Engineer: The target is L-2,4-diaminobutyric acid acetyltransferase from Alphaproteobacteria.

Target sequence: MSNETAEFAGADPVPDRSHTKSTLDVRIAPPVAEDAAEVNALIAACPPLDSNSLYANLIQCTHFAETCAVAWMGGKIAGWISGHRPPSDKDTFFLWQVAVRQDVRGRGLPRRMLAEIFARPAQSGVDRIQTSITRENEASWALFRNVSTWLGAPMREEIWFDREKHFGGRHASEFLVSIGPFSMTSIPT

Starting minibinder: MSEKIQELFEALKELDEPPTLEELREIAREVFSDKSEEYVQSVVDAFLDMPDDEEEFAEFWYRLK

Folding the sequences together gives this model.
Amino acid sequence: MSNETAEFAGADPVPDRSHTKSTLDVRIAPPVAEDAAEVNALIAACPPLDSNSLYANLIQCTHFAETCAVAWMGGKIAGWISGHRPPSDKDTFFLWQVAVRQDVRGRGLPRRMLAEIFARPAQSGVDRIQTSITRENEASWALFRNVSTWLGAPMREEIWFDREKHFGGRHASEFLVSIGPFSMTSIPT
Amino acid sequence: MSEKIQELFEALKELDEPPTLEELREIAREVFSDKSEEYVQSVVDAFLDMPDDEEEFAEFWYRLK
């Protein structure tokens, strides 16, 4: 009979810090074309993300592979970041979508995928993240506010694509969110 | 940033110590009282997607102050 359990039977229960999460056992890498179908399905399972055509995901997984990331857990895709360097703005990484499979949310996967992207030699010189967020997407606002905290960099927002002018009333306005400047050498892993 | 998410961050800043996960969820539930539990959980999960462990979670909270 083990005596080890006696020290945890005290009068005051220890608060459940199950948030002391073990690090997820994931492998993060640039995508390949063969990943696109599973990426497409992951995005479709992550409202309120806009759906993509499979063809768009194929292009992201090939032409834009160096600015995208796939997170693998147990042979299945658990996470996805799509993004690119705007051709006219070499200092910026534009994050298009971040998707996390529901069962692994809240466990630091977006941070790990971003850190992996920014560790790639091809991303040297980046000092700003941009993304676009609809006003009502509170989960995205919470995430990117914490990206600002993680990077130690200021966050700004401005209306970018207008519901009426750009979307013809069919989609909520998108706000351009800018986080930066930050230093690549100060990004925590 | 929506007014509701600003309200969440201000409520977290008013605490004297880092919240537990349940306290974070309770504060978010109050701020988003017109939303489903699933919606509230999505915001909480997004908040927790940058800290990597317990120590970093508390550090994130202290940086919010």

Analyst: All the structures and outcomes here are computed, and none is an experimental measurement.

Engineer: What does D49Y do in the binder's third helix?

Analyst: It is predicted to weaken binding. Binder D49 hydrogen-bonds to the backbone of the target loop G106, R107 and G108. Tyrosine trades those bonds for contact with target F8, R105, P110 and L143, and the binder shifts. A small carboxylate probably suits this loop better than a bulky ring. The starting design remains the baseline.

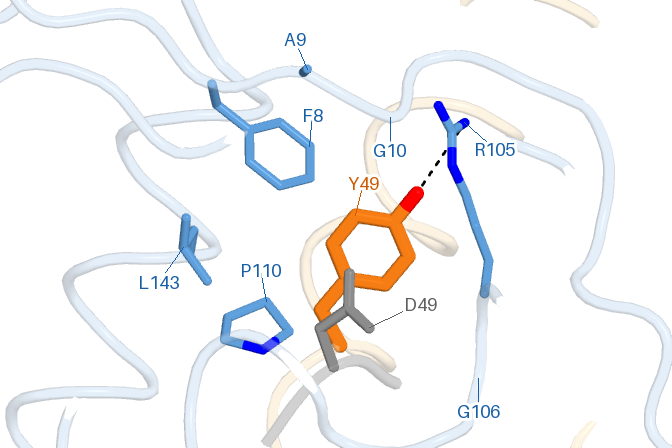
D49Y near target R105, G106, P110 and L143, with the old side chain gray, the new one orange and target residues blue. The close-ups each come from a single predicted structure, whose polar contacts are dashed; some don't hold up in repeat predictions, and the text doesn't count them.

Engineer: How about L64M, in the fourth helix?

Analyst: Computed binding goes up. The leucine only grazes target N146 and T149, and methionine has no lasting contact. Elsewhere, binder D49 gains a backbone hydrogen bond with target R111, and binder K13 no longer sits near the like charge of target R145. Any benefit therefore seems indirect. L64M joins the baseline.

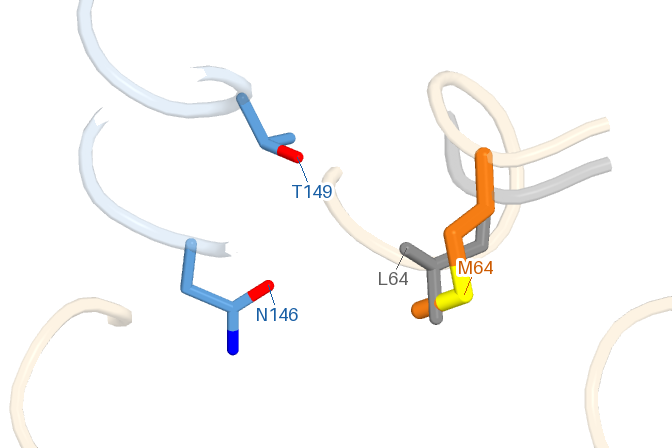
L64M with target N146 and T149.

Engineer: And D53W, in the loop before that helix?

Analyst: It is expected to be a much weaker binder. Neither side chain holds a steady contact with the target, yet the binder moves, and its S2 and Y39 lose interactions with target E138. Tryptophan may disturb the loop, but the local contacts don't explain the result.

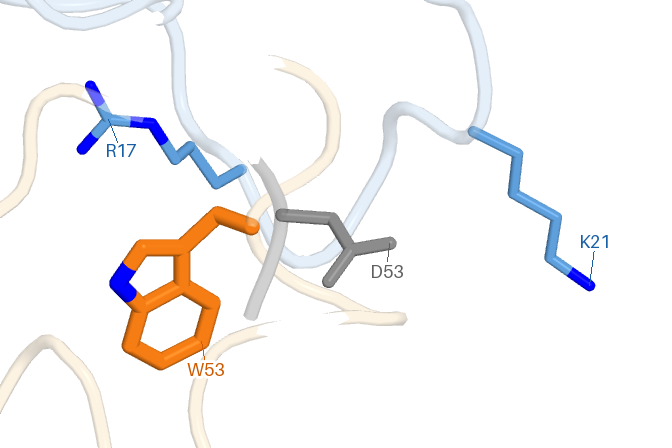
D53W with target R17 and K21.

Engineer: What happens with I5A in the first helix?

Analyst: It underperforms badly in silico, and the binder has no reliable placement. Binder I5 nestles against target E138, W141 and A142. Alanine is probably too small to cover that patch, giving up hydrophobic burial that helps seat the helix.

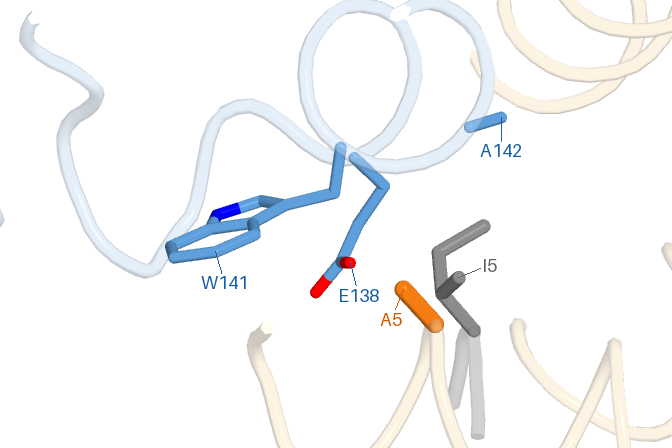
I5A with target E138, W141 and A142.

Engineer: What about M50F+E56Y, in the binder's loop and fourth helix?

Analyst: The pair is predicted to be strongly deleterious. Binder M50 lies among target R111, L114, L143, N146, V147 and W150. Phenylalanine keeps most of these neighbors, exchanging L114 for P110. Tyrosine at 56 gives up the salt bridge to target R111, though binder D52 forms one instead. The rigid ring may fit this largely hydrophobic pocket poorly, but either edit could be responsible.

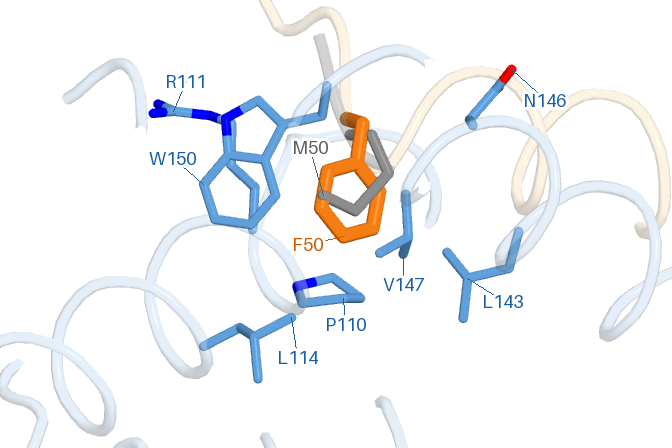
M50F among target P110, R111, L114, L143, N146, V147 and W150.

Engineer: How does V43L fare in the third helix?

Analyst: Computed binding goes down sharply. Binder V43 rests against target E138. Leucine also reaches target A139, while binder Y39 loses its hydrogen bond to the backbone of target E136. I infer that space is tight and the longer side chain nudges its neighbors.

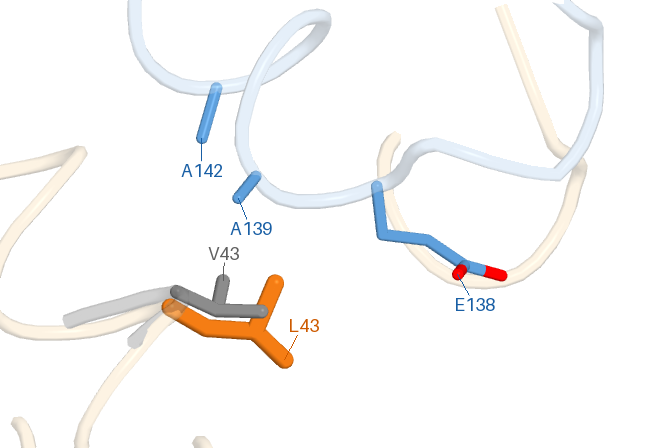
V43L with target E138, A139 and A142.

Engineer: And M1I, at the binder's amino terminus?

Analyst: It is expected to be a weaker binder. Both residues touch target W141 and R145 and hydrogen-bond through their backbone to target E157, so the contacts offer no explanation. Flexible methionine may simply fit this surface better than branched isoleucine.

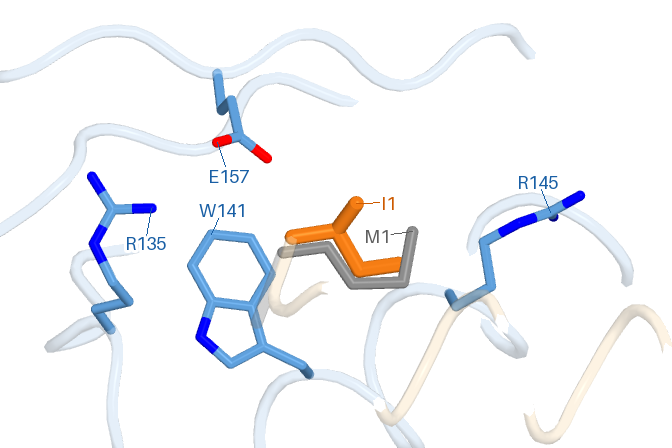
M1I with target R135, W141, R145 and E157.

Engineer: What do the loop edits M50R+D52E do?

Analyst: They are predicted to weaken binding greatly. Arginine leaves the methionine's pocket and merely brushes target G106, R107 and G108. Glutamate loses the faint contact that binder D52 has with target R111, and the whole binder shifts. Burying a positive charge beside R111 is probably costly, although the two edits can't be separated.

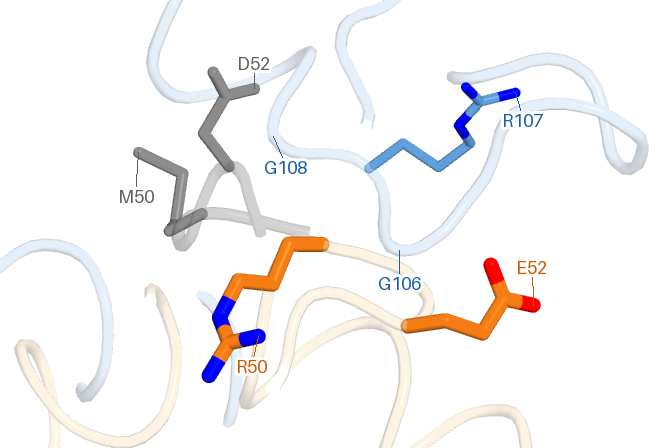
M50R+D52E near target G106, R107 and G108, with the old binder laid onto the new pose.

Engineer: What about D45L+F47K, both in the third helix?

Analyst: This design underperforms by a wide margin in silico, with no dependable docking arrangement. In the baseline, binder D45 lies against target R105 and G106, while binder F47 touches target N146 and bonds to it through the backbone. Removing an acid near an arginine could hurt, as could adding lysine at this arginine-rich face.

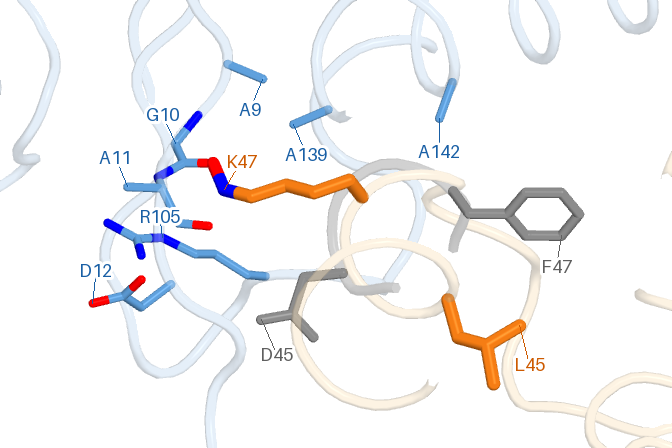
D45L+F47K with target residues including R105, A139 and A142.

Engineer: Does E23Q, in the second helix, change anything?

Analyst: It is predicted to be neutral. Neither residue stays in contact with the target, which fits the charge here mattering little. The baseline still carries only L64M.

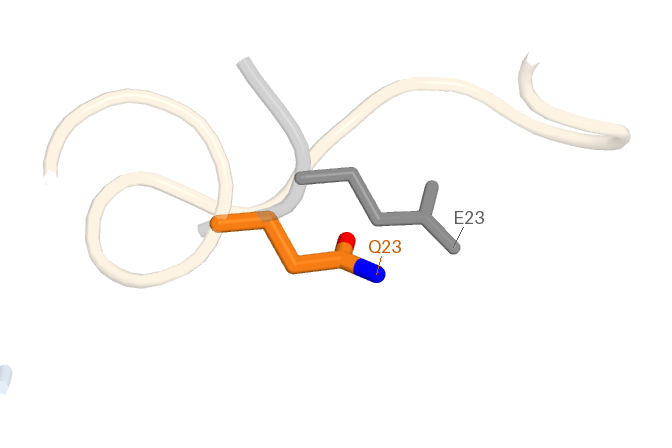
E23Q, with no target residue close enough to be drawn.

Engineer: And M50D on its own?

Analyst: Computed binding goes down steeply, and the binder's position becomes uncertain. Aspartate is short and charged, so it probably can't replace methionine against target L143, V147 and W150, even with R111 nearby. This design isolates position 50 and supports the idea that the pocket needs a nonpolar occupant.

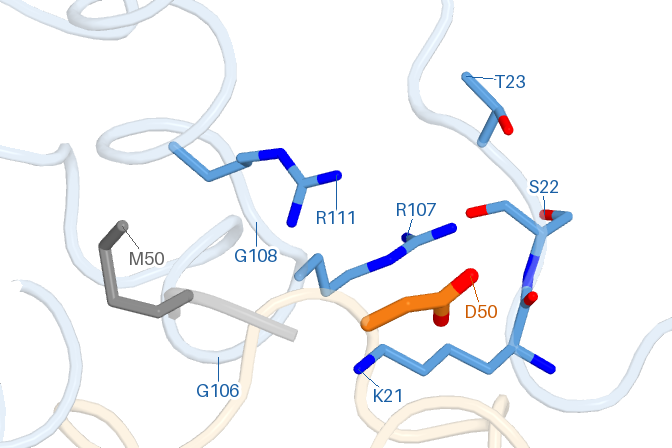
M50D laid onto the earlier design's pose, with target residues including G106, R107, G108 and R111.

Engineer: How does Y39H+F47V do in the third helix?

Analyst: It outperforms the baseline in silico. Histidine keeps the tyrosine's hydrogen bond and contact with target E138, but not its bond to the E136 backbone. Valine keeps the backbone bond to target N146 without the ring's packing. Binder M1 now reaches target M155, and binder F9 reaches target A142. Smaller side chains may let the amino-terminal end settle closer, though neither edit can take the credit alone. Both enter the baseline.

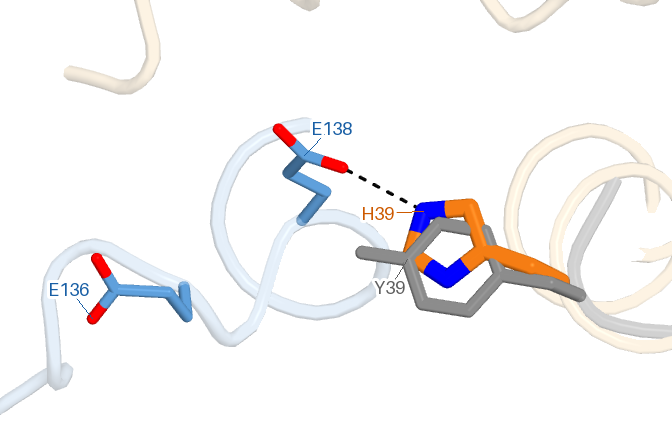
Y39H with target E136 and E138.

Engineer: What about F32H, in the loop before the third helix?

Analyst: It is predicted to be deleterious. Binder F32 leans against target E138, whereas histidine hydrogen-bonds to it. Binder M50 also loses touch with target L114. With binder S2 and H39 already bonding to E138, another polar partner may be worth less than the phenylalanine's nonpolar cover.

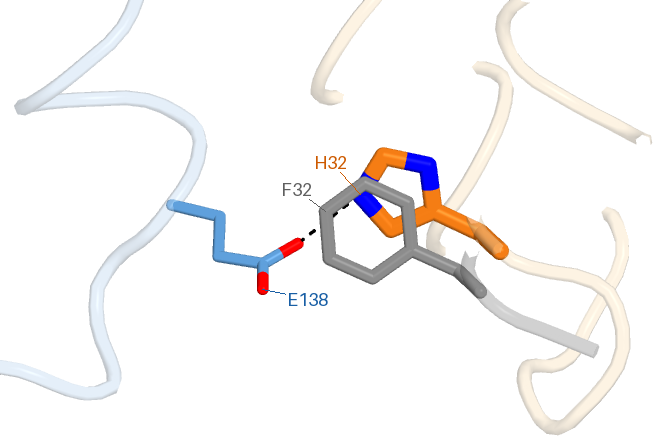
F32H with target E138.

Engineer: And F60H, in the fourth helix?

Analyst: It is expected to be a far weaker binder. Like phenylalanine, histidine touches target N146, T149 and W150, and it adds a hydrogen bond to N146. However, binder D45, D49 and M50 each lose an interaction. The surface beside W150 seems to prefer a hydrophobic ring, and the new bond may not repay the cost of burying a polar one.

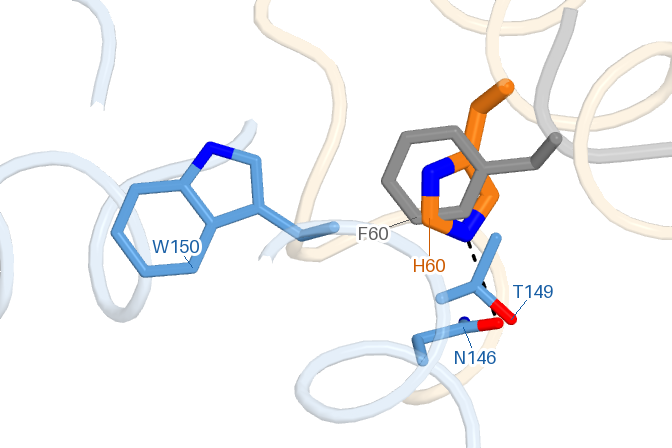
F60H with target N146, T149 and W150.

Engineer: What does P51T do, in the loop after the third helix?

Analyst: It is predicted to strengthen binding greatly. Proline only skims target G108, R111 and N146, while threonine forms a backbone-to-backbone hydrogen bond with G108. Binder D52 gains a hydrogen bond to target T23 and a salt bridge to target R111. These apparently outweigh the losses: the bonds from binder D49 and E56 to R111, and binder M50's contact with target L114. Proline has no amide hydrogen and restricts the backbone, so replacing it plausibly frees the loop to fit. P51T joins the baseline.

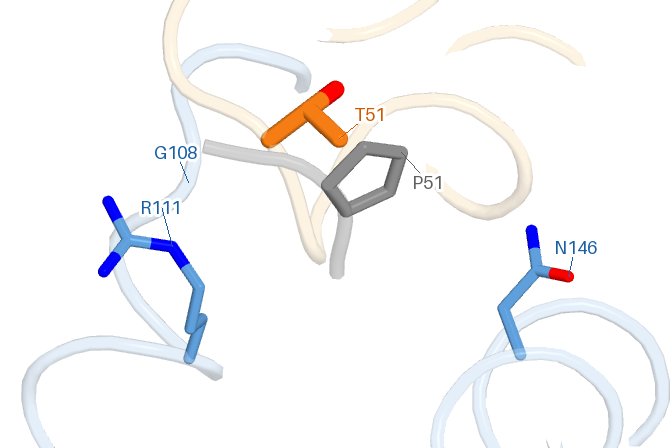
P51T with target G108, R111 and N146.

Engineer: Which design is best overall?

Analyst: The one carrying Y39H+F47V+P51T+L64M. It is expected to be a much stronger binder than the start, and its interface is modelled with confidence.

Final sequence: MSEKIQELFEALKELDEPPTLEELREIAREVFSDKSEEHVQSVVDAVLDMTDDEEEFAEFWYRMK

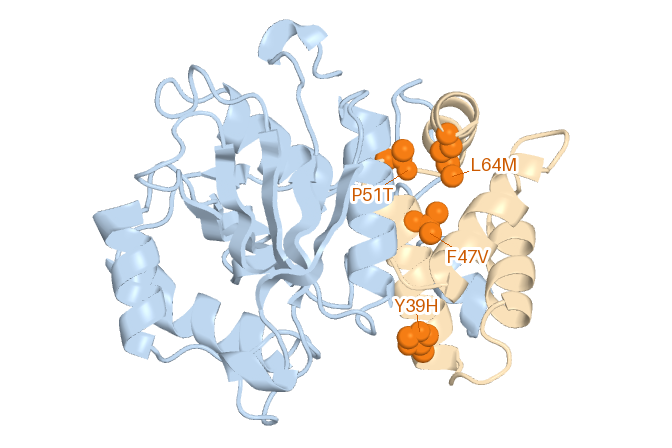
The whole final complex, with the target pale blue, the binder pale orange and side chains that differ from the start shown as orange spheres.

Engineer: So what does this target want from a binder?

Analyst: The predictions favor hydrophobic side chains of the proper shape along the target helix from E138 to W150. Binder M1 and I5 cover target W141, binder M50 occupies the pocket by target L143, V147 and W150, and binder F60 lies beside it. Around target E138, they favor phenylalanine at 32, compact valine at 43, and hydrogen bonds from binder S2 and H39, the latter tried only alongside V47.

At the target's G106 to R111 stretch, they favor polar partners: binder D49 for the loop backbone, threonine rather than proline at 51, and binder D52 opposite R111. They disfavor charge at binder position 50, shrinking 5, branching at 1, extra bulk at 43, 49 or 53, and trading the phenylalanine at 32 or 60 for a histidine, even one that gains a hydrogen bond.